The binder covers two adjoining surfaces of a predicted secreted protein from Kriegella aquimaris: a patch of strands with several small or nonpolar residues, and a loop in which a tryptophan sits among charged and polar side chains. The binder is an antibody Fv, with its heavy chain (HC) and light chain (LC) each numbered sequentially. Residues without a chain label belong to the target.

Target sequence: MGTLYFLNVEYTEKDSGKTIVLETVPFEFAVKLDENSTTGYLWEIAALPDHIKLVKKDLVLPKSRMAGATNSRIFEFSVKEKVAGRLGLNNCRPWDNNDIVDSFVLDFAIN

Starting design: VH: DVQLQESGPSLVKPSQTLSLTCSVTGDSISKRTWSWIRKFPGNRLEYMGYVNNFGITYYNPSLKSRISITRDTSKNQYYLDLNSVTTEDTATYYCANNSNGYWGQGTLVTVSA VL: DIVLTQSPATLSVTPGNSVSLSCRASQSIEPGLHWYQQKSHESPRLLIKAGEPDRSGIPSRFSGSGSGTDFTLSINSVETEDFGMYFCQQRKSNSSTFGGGTKLEIK

In silico complex, binder last:
């Protein structure tokens, strides 16, 4: 088996609010979001449906550190059973989840 | 500008449920985390709990069996229900997004026979 | 859960003097605490937000400092409008807690 990738399914800010219909399992996907951690605002999971598992959470630096480049926060998920529910992430400070500056959401549905 | 306003009864009898409404204007409640906080006589503040932007709640363990926080996004309101009140629940109740400095004016609720 | 102990309970000061208000946490908190001012019959006013060195609309005579378990709100050259209650708050835990407060009053 070659390197395991979920590259065919990667969601970014443009995808927030989409409904994902789970037709088959297992289903693996990533969420990749811009993050400027120098202000203390980090992406955190705030709603996670049953049977969706976080596999990996990484901070990815841009390959080239050009001026204005931002880091990316990547979350990798695995779904082994069909599920309906909302995956929600907040950009907030880890010491103060009341201080939210941005959000990301995917709605999962079973056909 | 974001504004919060508490409403509800000012007097509740012991063993009853205290029910309060927070009406929010100037922002959608589905975008923020919203809290209930109370101030007792003697100036002690207690954080009661929150509902987040996705509708997930957290309750102070000291209140967990008695508290419920809910919301109605179509009315842009969120709610506090505190069951089985006693005179020790007499306090000024605030709704807030306190980390951004948004507080209601507070409403005094007296629990008395 | 995290307990915040504020001291002193009451602090009497002559306007123009500087004061420091203490808040001690039962466990380490980073990067800091929120600080609130509450005057009689008003809602709390956020003075210091944890993790922010500057706040628009708050007089520069208010500053927060400290780390770990020991935190201080400093008020340089206290003015008559500064009298009232001061509270610290942590939000590291979901349940969040407030300190017991310090009453700042005229001497």

At the outset, HC Phe54 lies across the strands, while HC Asn53 hydrogen-bonds to Asn90 and Ser103. The LC and the other HC loops surround the target loop from Arg93 to Ile100, with salt bridges from LC Glu52 to Arg93, LC Arg91 to Asp96 and LC Lys49 to Asp99. All structures and binding effects described here come from computed models of the complex, not from measurements. Each variant is built on, and compared with, the working design, meaning the best one so far.

The first variant combines HC p.Asn53Val with LC p.Pro31Arg and ranks far lower than the start. Valine cannot make the hydrogen bonds of HC Asn53, and arginine puts a long, charged chain where LC Pro31 rests against Trp95. The variant has no reliable modelled placement, so its contacts cannot show which substitution is responsible.

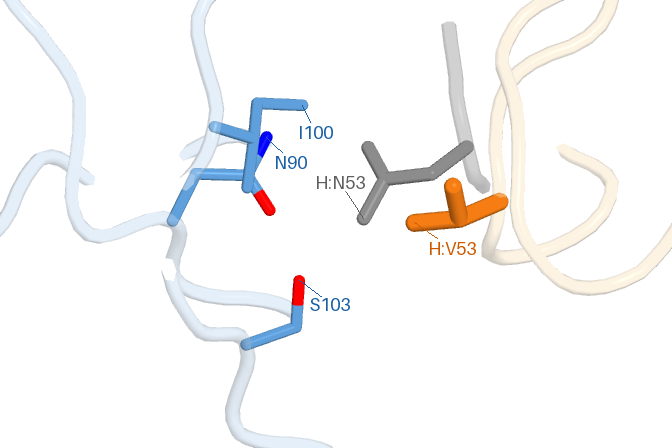
HC p.Asn53Val near Asn90, Ile100 and Ser103, with the old side chain gray, the new one orange and target residues blue, as in all close-ups. Here and below, any dashes link polar atoms that lie close in one sampled model; some don't hold up in repeat predictions, and the text doesn't count them.

Pairing HC p.Phe54Asp with LC p.Ala50Leu also underperforms badly in silico. The HC ring that covers Ala46, Gly88 and Val105 becomes a small carboxylate, while LC Ala50, whose backbone bonds to Arg93 and Trp95, gains bulk. Either could be disruptive, and the model settles on no dependable arrangement.

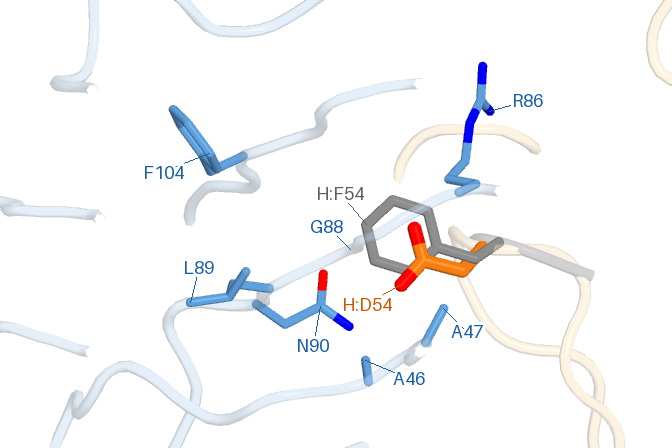
HC p.Phe54Asp, laid onto the earlier design's pose, near Ala46, Arg86, Gly88 and Leu89.

With LC p.Arg91Val, in CDR-L3, the modelled interaction gets much stronger. Valine keeps contact with Asp96 but gives up the salt bridge. HC Tyr50 now meets Asn98, while the hydrogen bonds from HC Asn53 to Ser103 and from LC Asn94 to Asn97 disappear. A compact side chain may let the target loop settle better than arginine does, outweighing the lost charge pair. This becomes the working design.

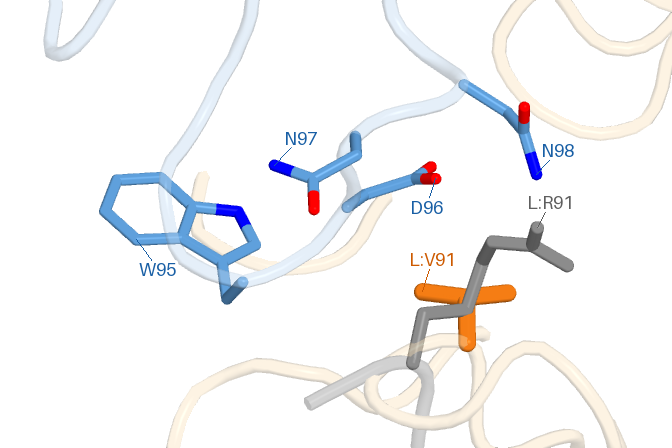
LC p.Arg91Val beside Trp95, Asp96, Asn97 and Asn98.

HC p.Thr57Ile leaves the ranking essentially unchanged. Neither side chain at this CDR-H2 position holds a steady contact with the target, so the added hydrophobic surface has no obvious partner. HC Phe54 loses touch with Val105 at no evident cost, and the threonine stays.

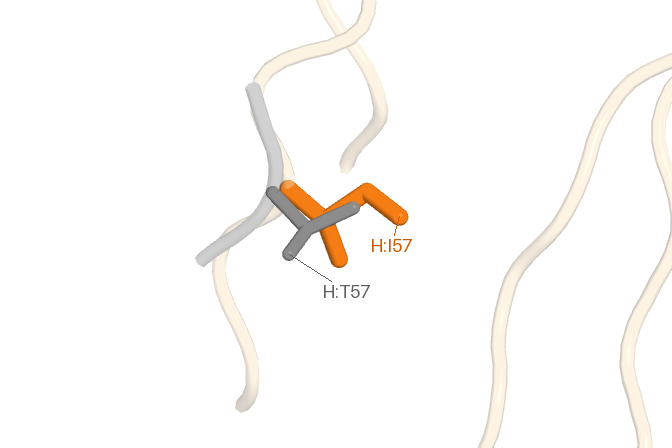
HC p.Thr57Ile, with no target residue close enough to draw.

LC p.Val91Tyr ranks lower than the working design. Tyrosine touches Trp95 as well as Asp96 and hydrogen-bonds to Asn98. Around it, however, HC Thr33 and HC Tyr50 shift from Asn98 to Asn97, and HC Arg32 loses its bond to the Ile100 backbone. The ring seems to make its new contacts at the expense of its neighbors' fit.

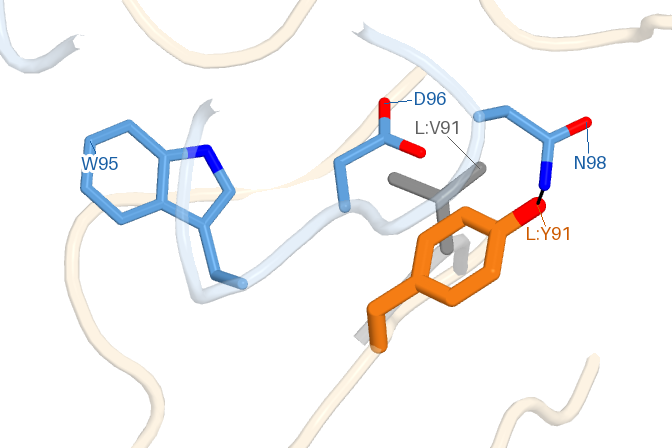
LC p.Val91Tyr with Trp95, Asp96 and Asn98.

After LC p.Glu30Met, the modelled interaction is about as strong as before. The glutamate in CDR-L1 has no consistent partner, and methionine only grazes Pro94 and Trp95. A nonpolar chain suits those rings chemically, but the contact is probably too light to matter here, and the substitution is not adopted.

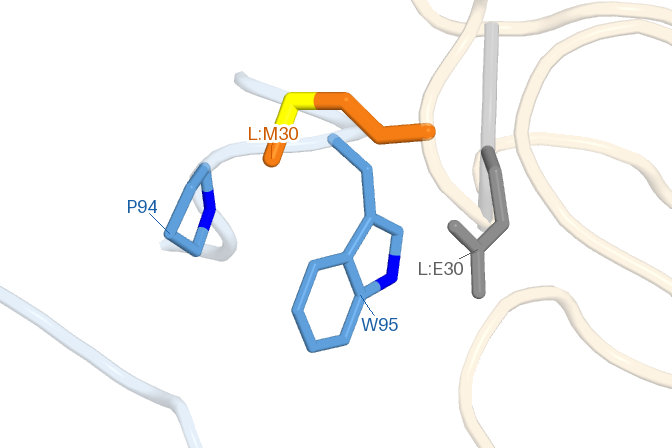
LC p.Glu30Met next to Pro94 and Trp95.

LC p.Glu52Trp weakens the modelled interaction. The CDR-L2 glutamate forms a salt bridge with Arg93, whereas tryptophan merely lies against it. Nearby, LC Gly51 gains a backbone bond to Arg93 and LC Ala50 loses one to Trp95. An opposite charge appears to serve this arginine better than a large ring.

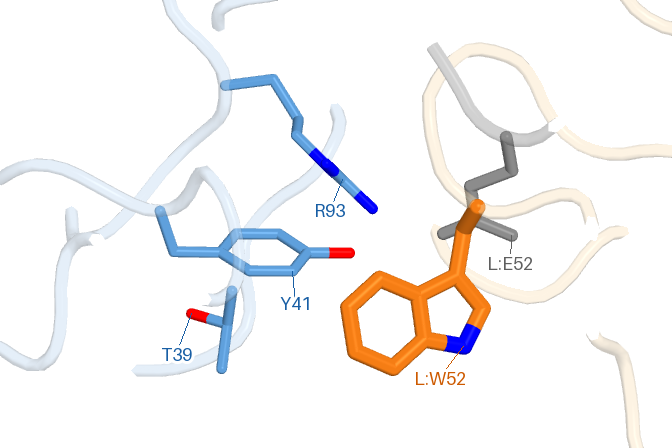
LC p.Glu52Trp among Thr39, Tyr41 and Arg93.

HC p.Asn53Thr falls far down the ranking. Threonine preserves the hydrogen bond to Asn90 and adds contact with Ile100, but HC Thr33 loses its bond to Asn98, HC Tyr50 leaves that residue, and HC Ser99 leaves Asp99. The shorter, branched side chain may change how the HC sits against the loop. Keeping the Asn90 bond is evidently not enough.

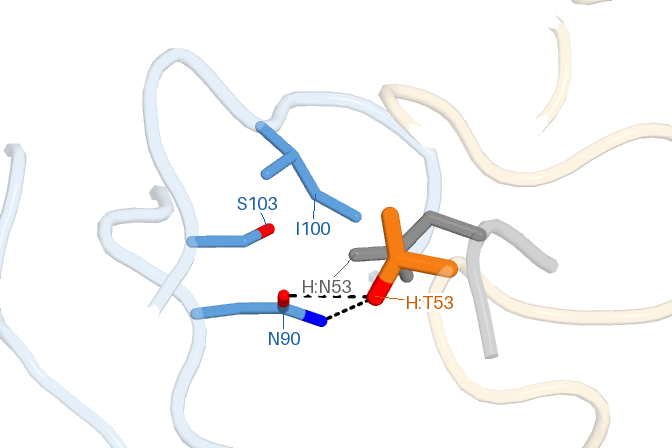
HC p.Asn53Thr with Asn90, Ile100 and Ser103.

For LC p.Val91Thr, the modelled interaction is much weaker. Threonine has nearly the shape of valine, still touches Asp96 and even adds a hydrogen bond to the Trp95 backbone, so the contacts do not explain the drop. Burying a hydroxyl may cost more than that bond returns. Together with the arginine and tyrosine results, this suggests a preference for a compact, nonpolar residue.

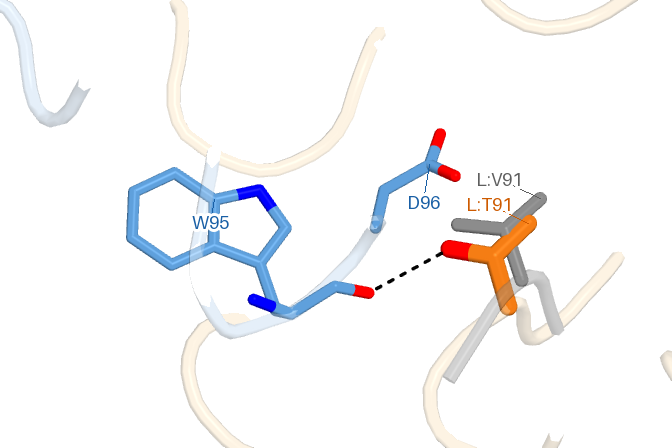
LC p.Val91Thr beside Trp95 and Asp96.

The combination of HC p.Asn53His and LC p.His34Tyr ranks far below the working design. One substitution replaces the amide bonded to Asn90 with a ring, and the other enlarges a residue that just brushes Asp96. Crowding is plausible at either site, but the predicted complex is too uncertain to say.

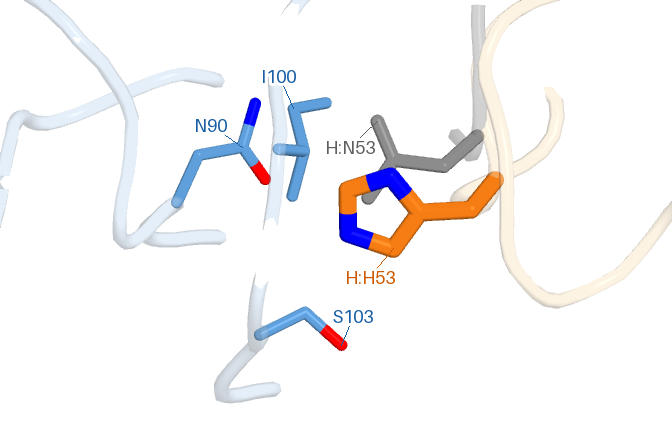
HC p.Asn53His near Asn90, Ile100 and Ser103.

HC p.Phe54Ser underperforms by a wide margin in silico. Phenylalanine spans Ala46, Gly88, Leu89, Asn90 and Val105, and with serine the model can no longer place the binder with any certainty. Because this substitution stands alone, it points to the ring as an anchor. Small target residues such as glycine and alanine probably leave a shallow space that serine cannot fill.

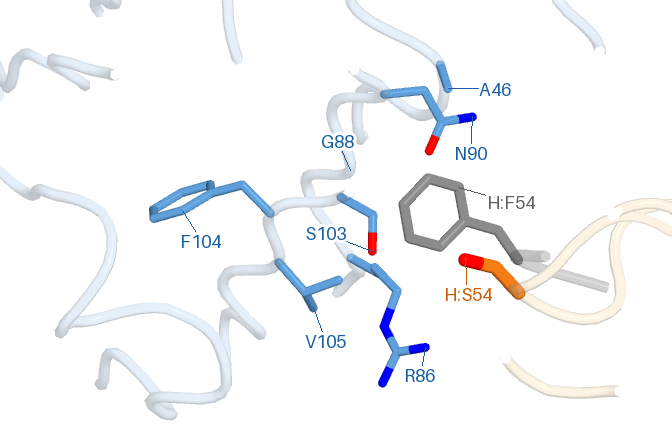
HC p.Phe54Ser, laid onto the earlier design's pose, near Ala46, Gly88, Asn90 and Val105.

Together, LC p.Glu30Met and LC p.Pro31Lys outperform the working design in silico. Methionine now sits firmly against Pro94 and Trp95, and lysine maintains the contact proline had with Trp95. Removing proline may free the backbone so that methionine can reach its partners. Methionine alone makes no difference and lysine is not tested alone, so the gain belongs to the pair, and both are carried forward.

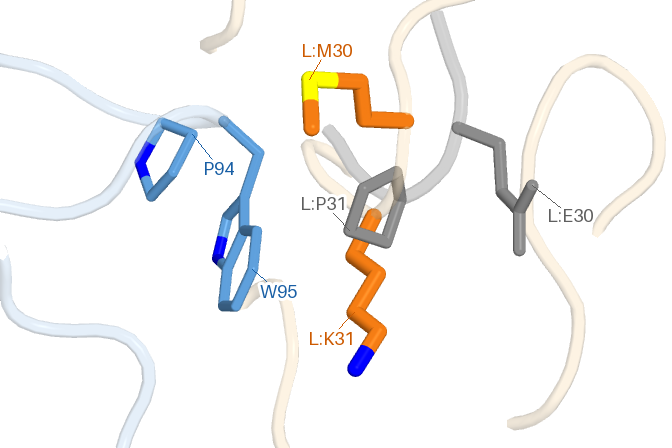
LC p.Glu30Met and LC p.Pro31Lys with Pro94 and Trp95.

When HC p.Ile56Met accompanies LC p.Gly32Ser, the modelled interaction gets far weaker. Both new residues firm up glancing contacts, methionine with Ala47 and serine with Trp95. Elsewhere, some hydrogen bonds form, but those from HC Arg32 to Ile100 and HC Thr33 to Asn98 break, and HC Phe54 leaves Asn90. Closer local contact may disturb the overall fit, though neither substitution can be singled out.

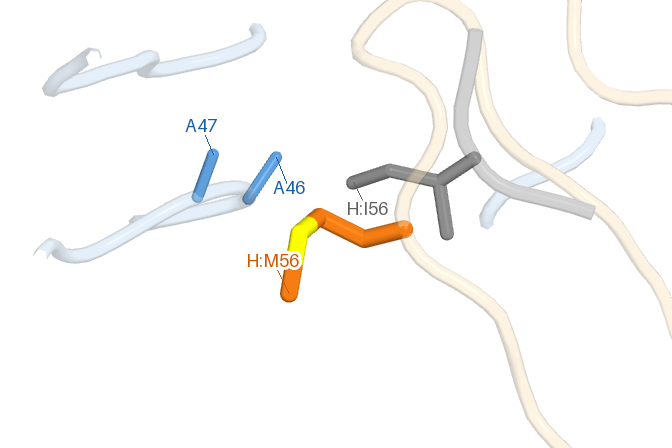
HC p.Ile56Met beside Ala46 and Ala47.

HC p.Thr33Asn, in CDR-H1, ranks higher. Like threonine, asparagine rests against Asn98 and hydrogen-bonds to it, so the direct contacts do not account for the gain. HC Asn52 regains a bond to the Ala46 backbone and HC Ser99 meets Asn98, while HC Arg32 loses its bond to Ile100. The longer amide may allow slightly better seating across both surfaces. It joins the working design.

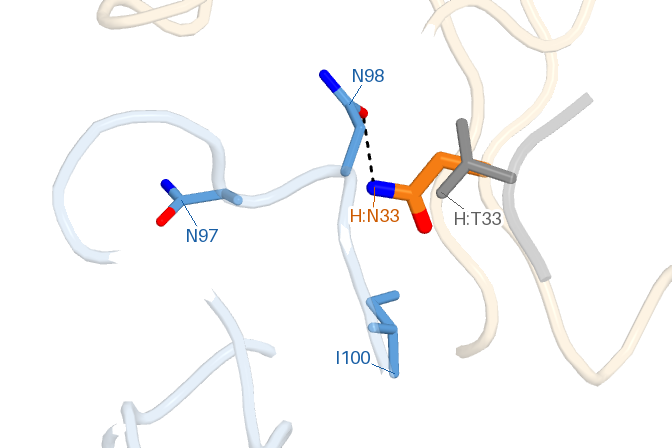
HC p.Thr33Asn with Asn97, Asn98 and Ile100.

LC p.Lys31Tyr performs on a par with the working design in silico. Tyrosine lies against Trp95 just as lysine does, which suggests that this contact needs neither a positive charge nor an aromatic ring in particular. The lysine is retained.

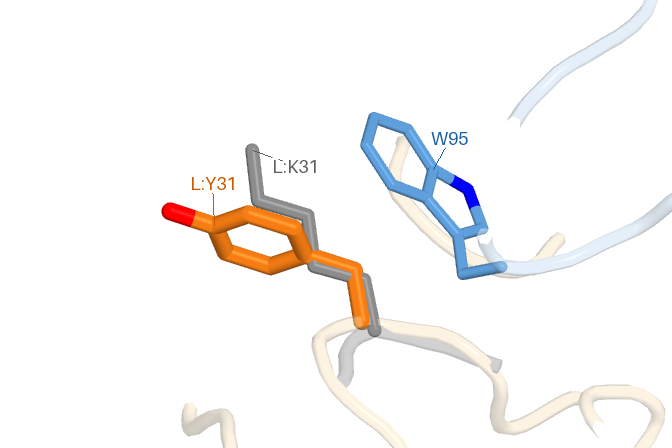
LC p.Lys31Tyr against Trp95.

With HC p.Phe54Leu, the modelled interaction weakens. Phenylalanine reaches from Ala46 and Ala47 across Arg86, Gly88, Leu89 and Asn90 to Val105, but leucine touches only Ala46. HC Asn52 and HC Ile56 also lose their hold on Ala46 and Ala47, respectively. Nonpolar character may explain why leucine does less harm than serine, yet the patch seems to need a broad, flat ring.

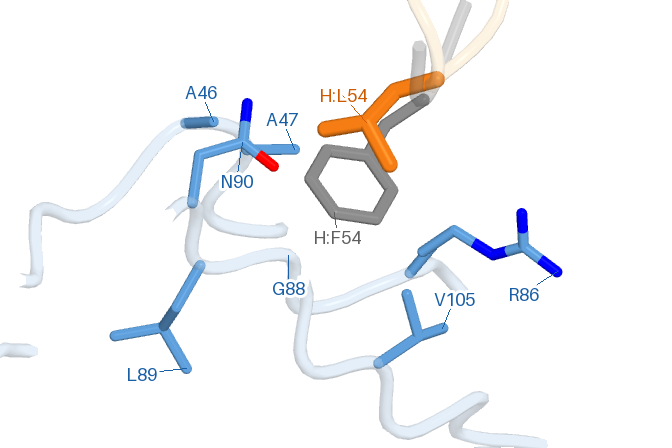
HC p.Phe54Leu with Ala46, Ala47, Arg86, Gly88 and Val105.

A variant carrying HC p.Asn53Ile and LC p.Ala50Lys ranks much lower. Isoleucine touches Asn90 but cannot reproduce the hydrogen bonds to Asn90 and Ser103. Lysine only skims Trp95, without the backbone bond that alanine makes, and the salt bridges from LC Lys49 to Asp99 and LC Glu52 to Arg93 both vanish. Polar contacts suffer on both chains, so the blame cannot be apportioned.

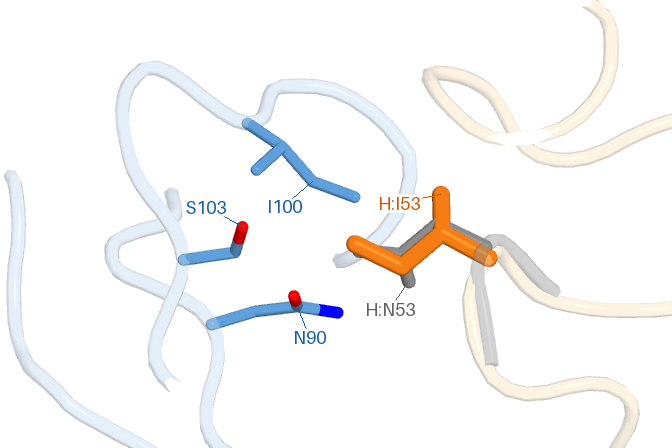
HC p.Asn53Ile near Asn90, Ile100 and Ser103.

HC p.Lys31Pro makes no appreciable difference to the modelled interaction. Both residues have only marginal contact with Ile100, suggesting that this CDR-H1 position contributes little. The working design stays as it is.

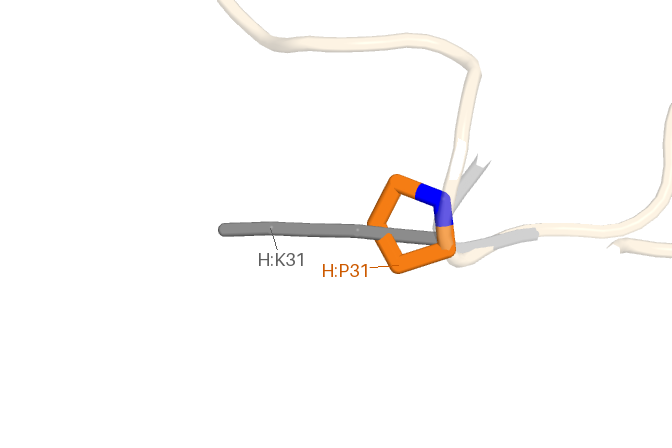
HC p.Lys31Pro, with no target residue near enough to be shown.

The best design overall carries HC p.Thr33Asn together with LC p.Glu30Met, LC p.Pro31Lys and LC p.Arg91Val. It ranks far higher than the start, and its interface is predicted with confidence.

Final design: VH: DVQLQESGPSLVKPSQTLSLTCSVTGDSISKRNWSWIRKFPGNRLEYMGYVNNFGITYYNPSLKSRISITRDTSKNQYYLDLNSVTTEDTATYYCANNSNGYWGQGTLVTVSA VL: DIVLTQSPATLSVTPGNSVSLSCRASQSIMKGLHWYQQKSHESPRLLIKAGEPDRSGIPSRFSGSGSGTDFTLSINSVETEDFGMYFCQQVKSNSSTFGGGTKLEIK

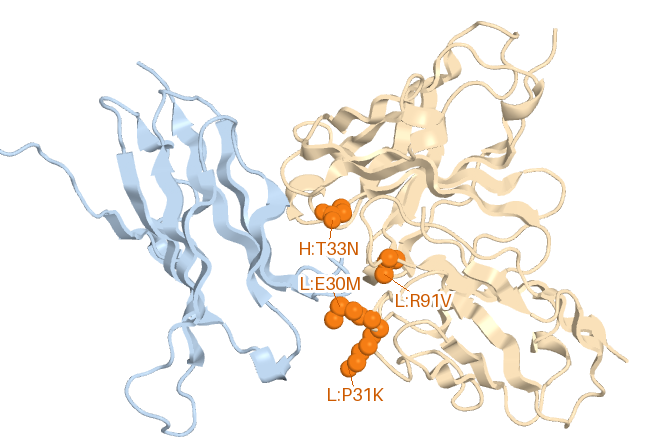
The whole final complex, with the target pale blue, the binder pale orange and side chains that differ from the start as orange spheres.

On the target's strands, the predictions favor a broad aromatic ring over Ala46, Gly88 and Val105, supplied by HC Phe54, with HC Asn53 beside it bonding to Asn90 and Ser103. Every variant that replaces either residue ranks lower, including the conservative single changes to leucine and threonine, respectively.

Along the loop, they favor compact, nonpolar LC Val91 against Asp96, an amide at HC position 33 facing Asn98, and an acidic LC Glu52 for Arg93, with LC Lys49 remaining paired with Asp99. Pro94 and Trp95 are well served by LC Met30 together with LC Lys31, for which tyrosine does about as well. The substitutions tried at HC positions 31 and 57, away from the main contacts, offer nothing.

The models argue against shrinking the aromatic anchor, putting a bulky or polar residue at LC position 91, or trading the Arg93 salt bridge for a ring. Enlarging LC Ala50 also calls for caution, although it is only tested alongside other substitutions. On this target, a new hydrogen bond or closer contact is no guarantee of stronger predicted binding, and it has to be weighed against what the neighboring residues lose.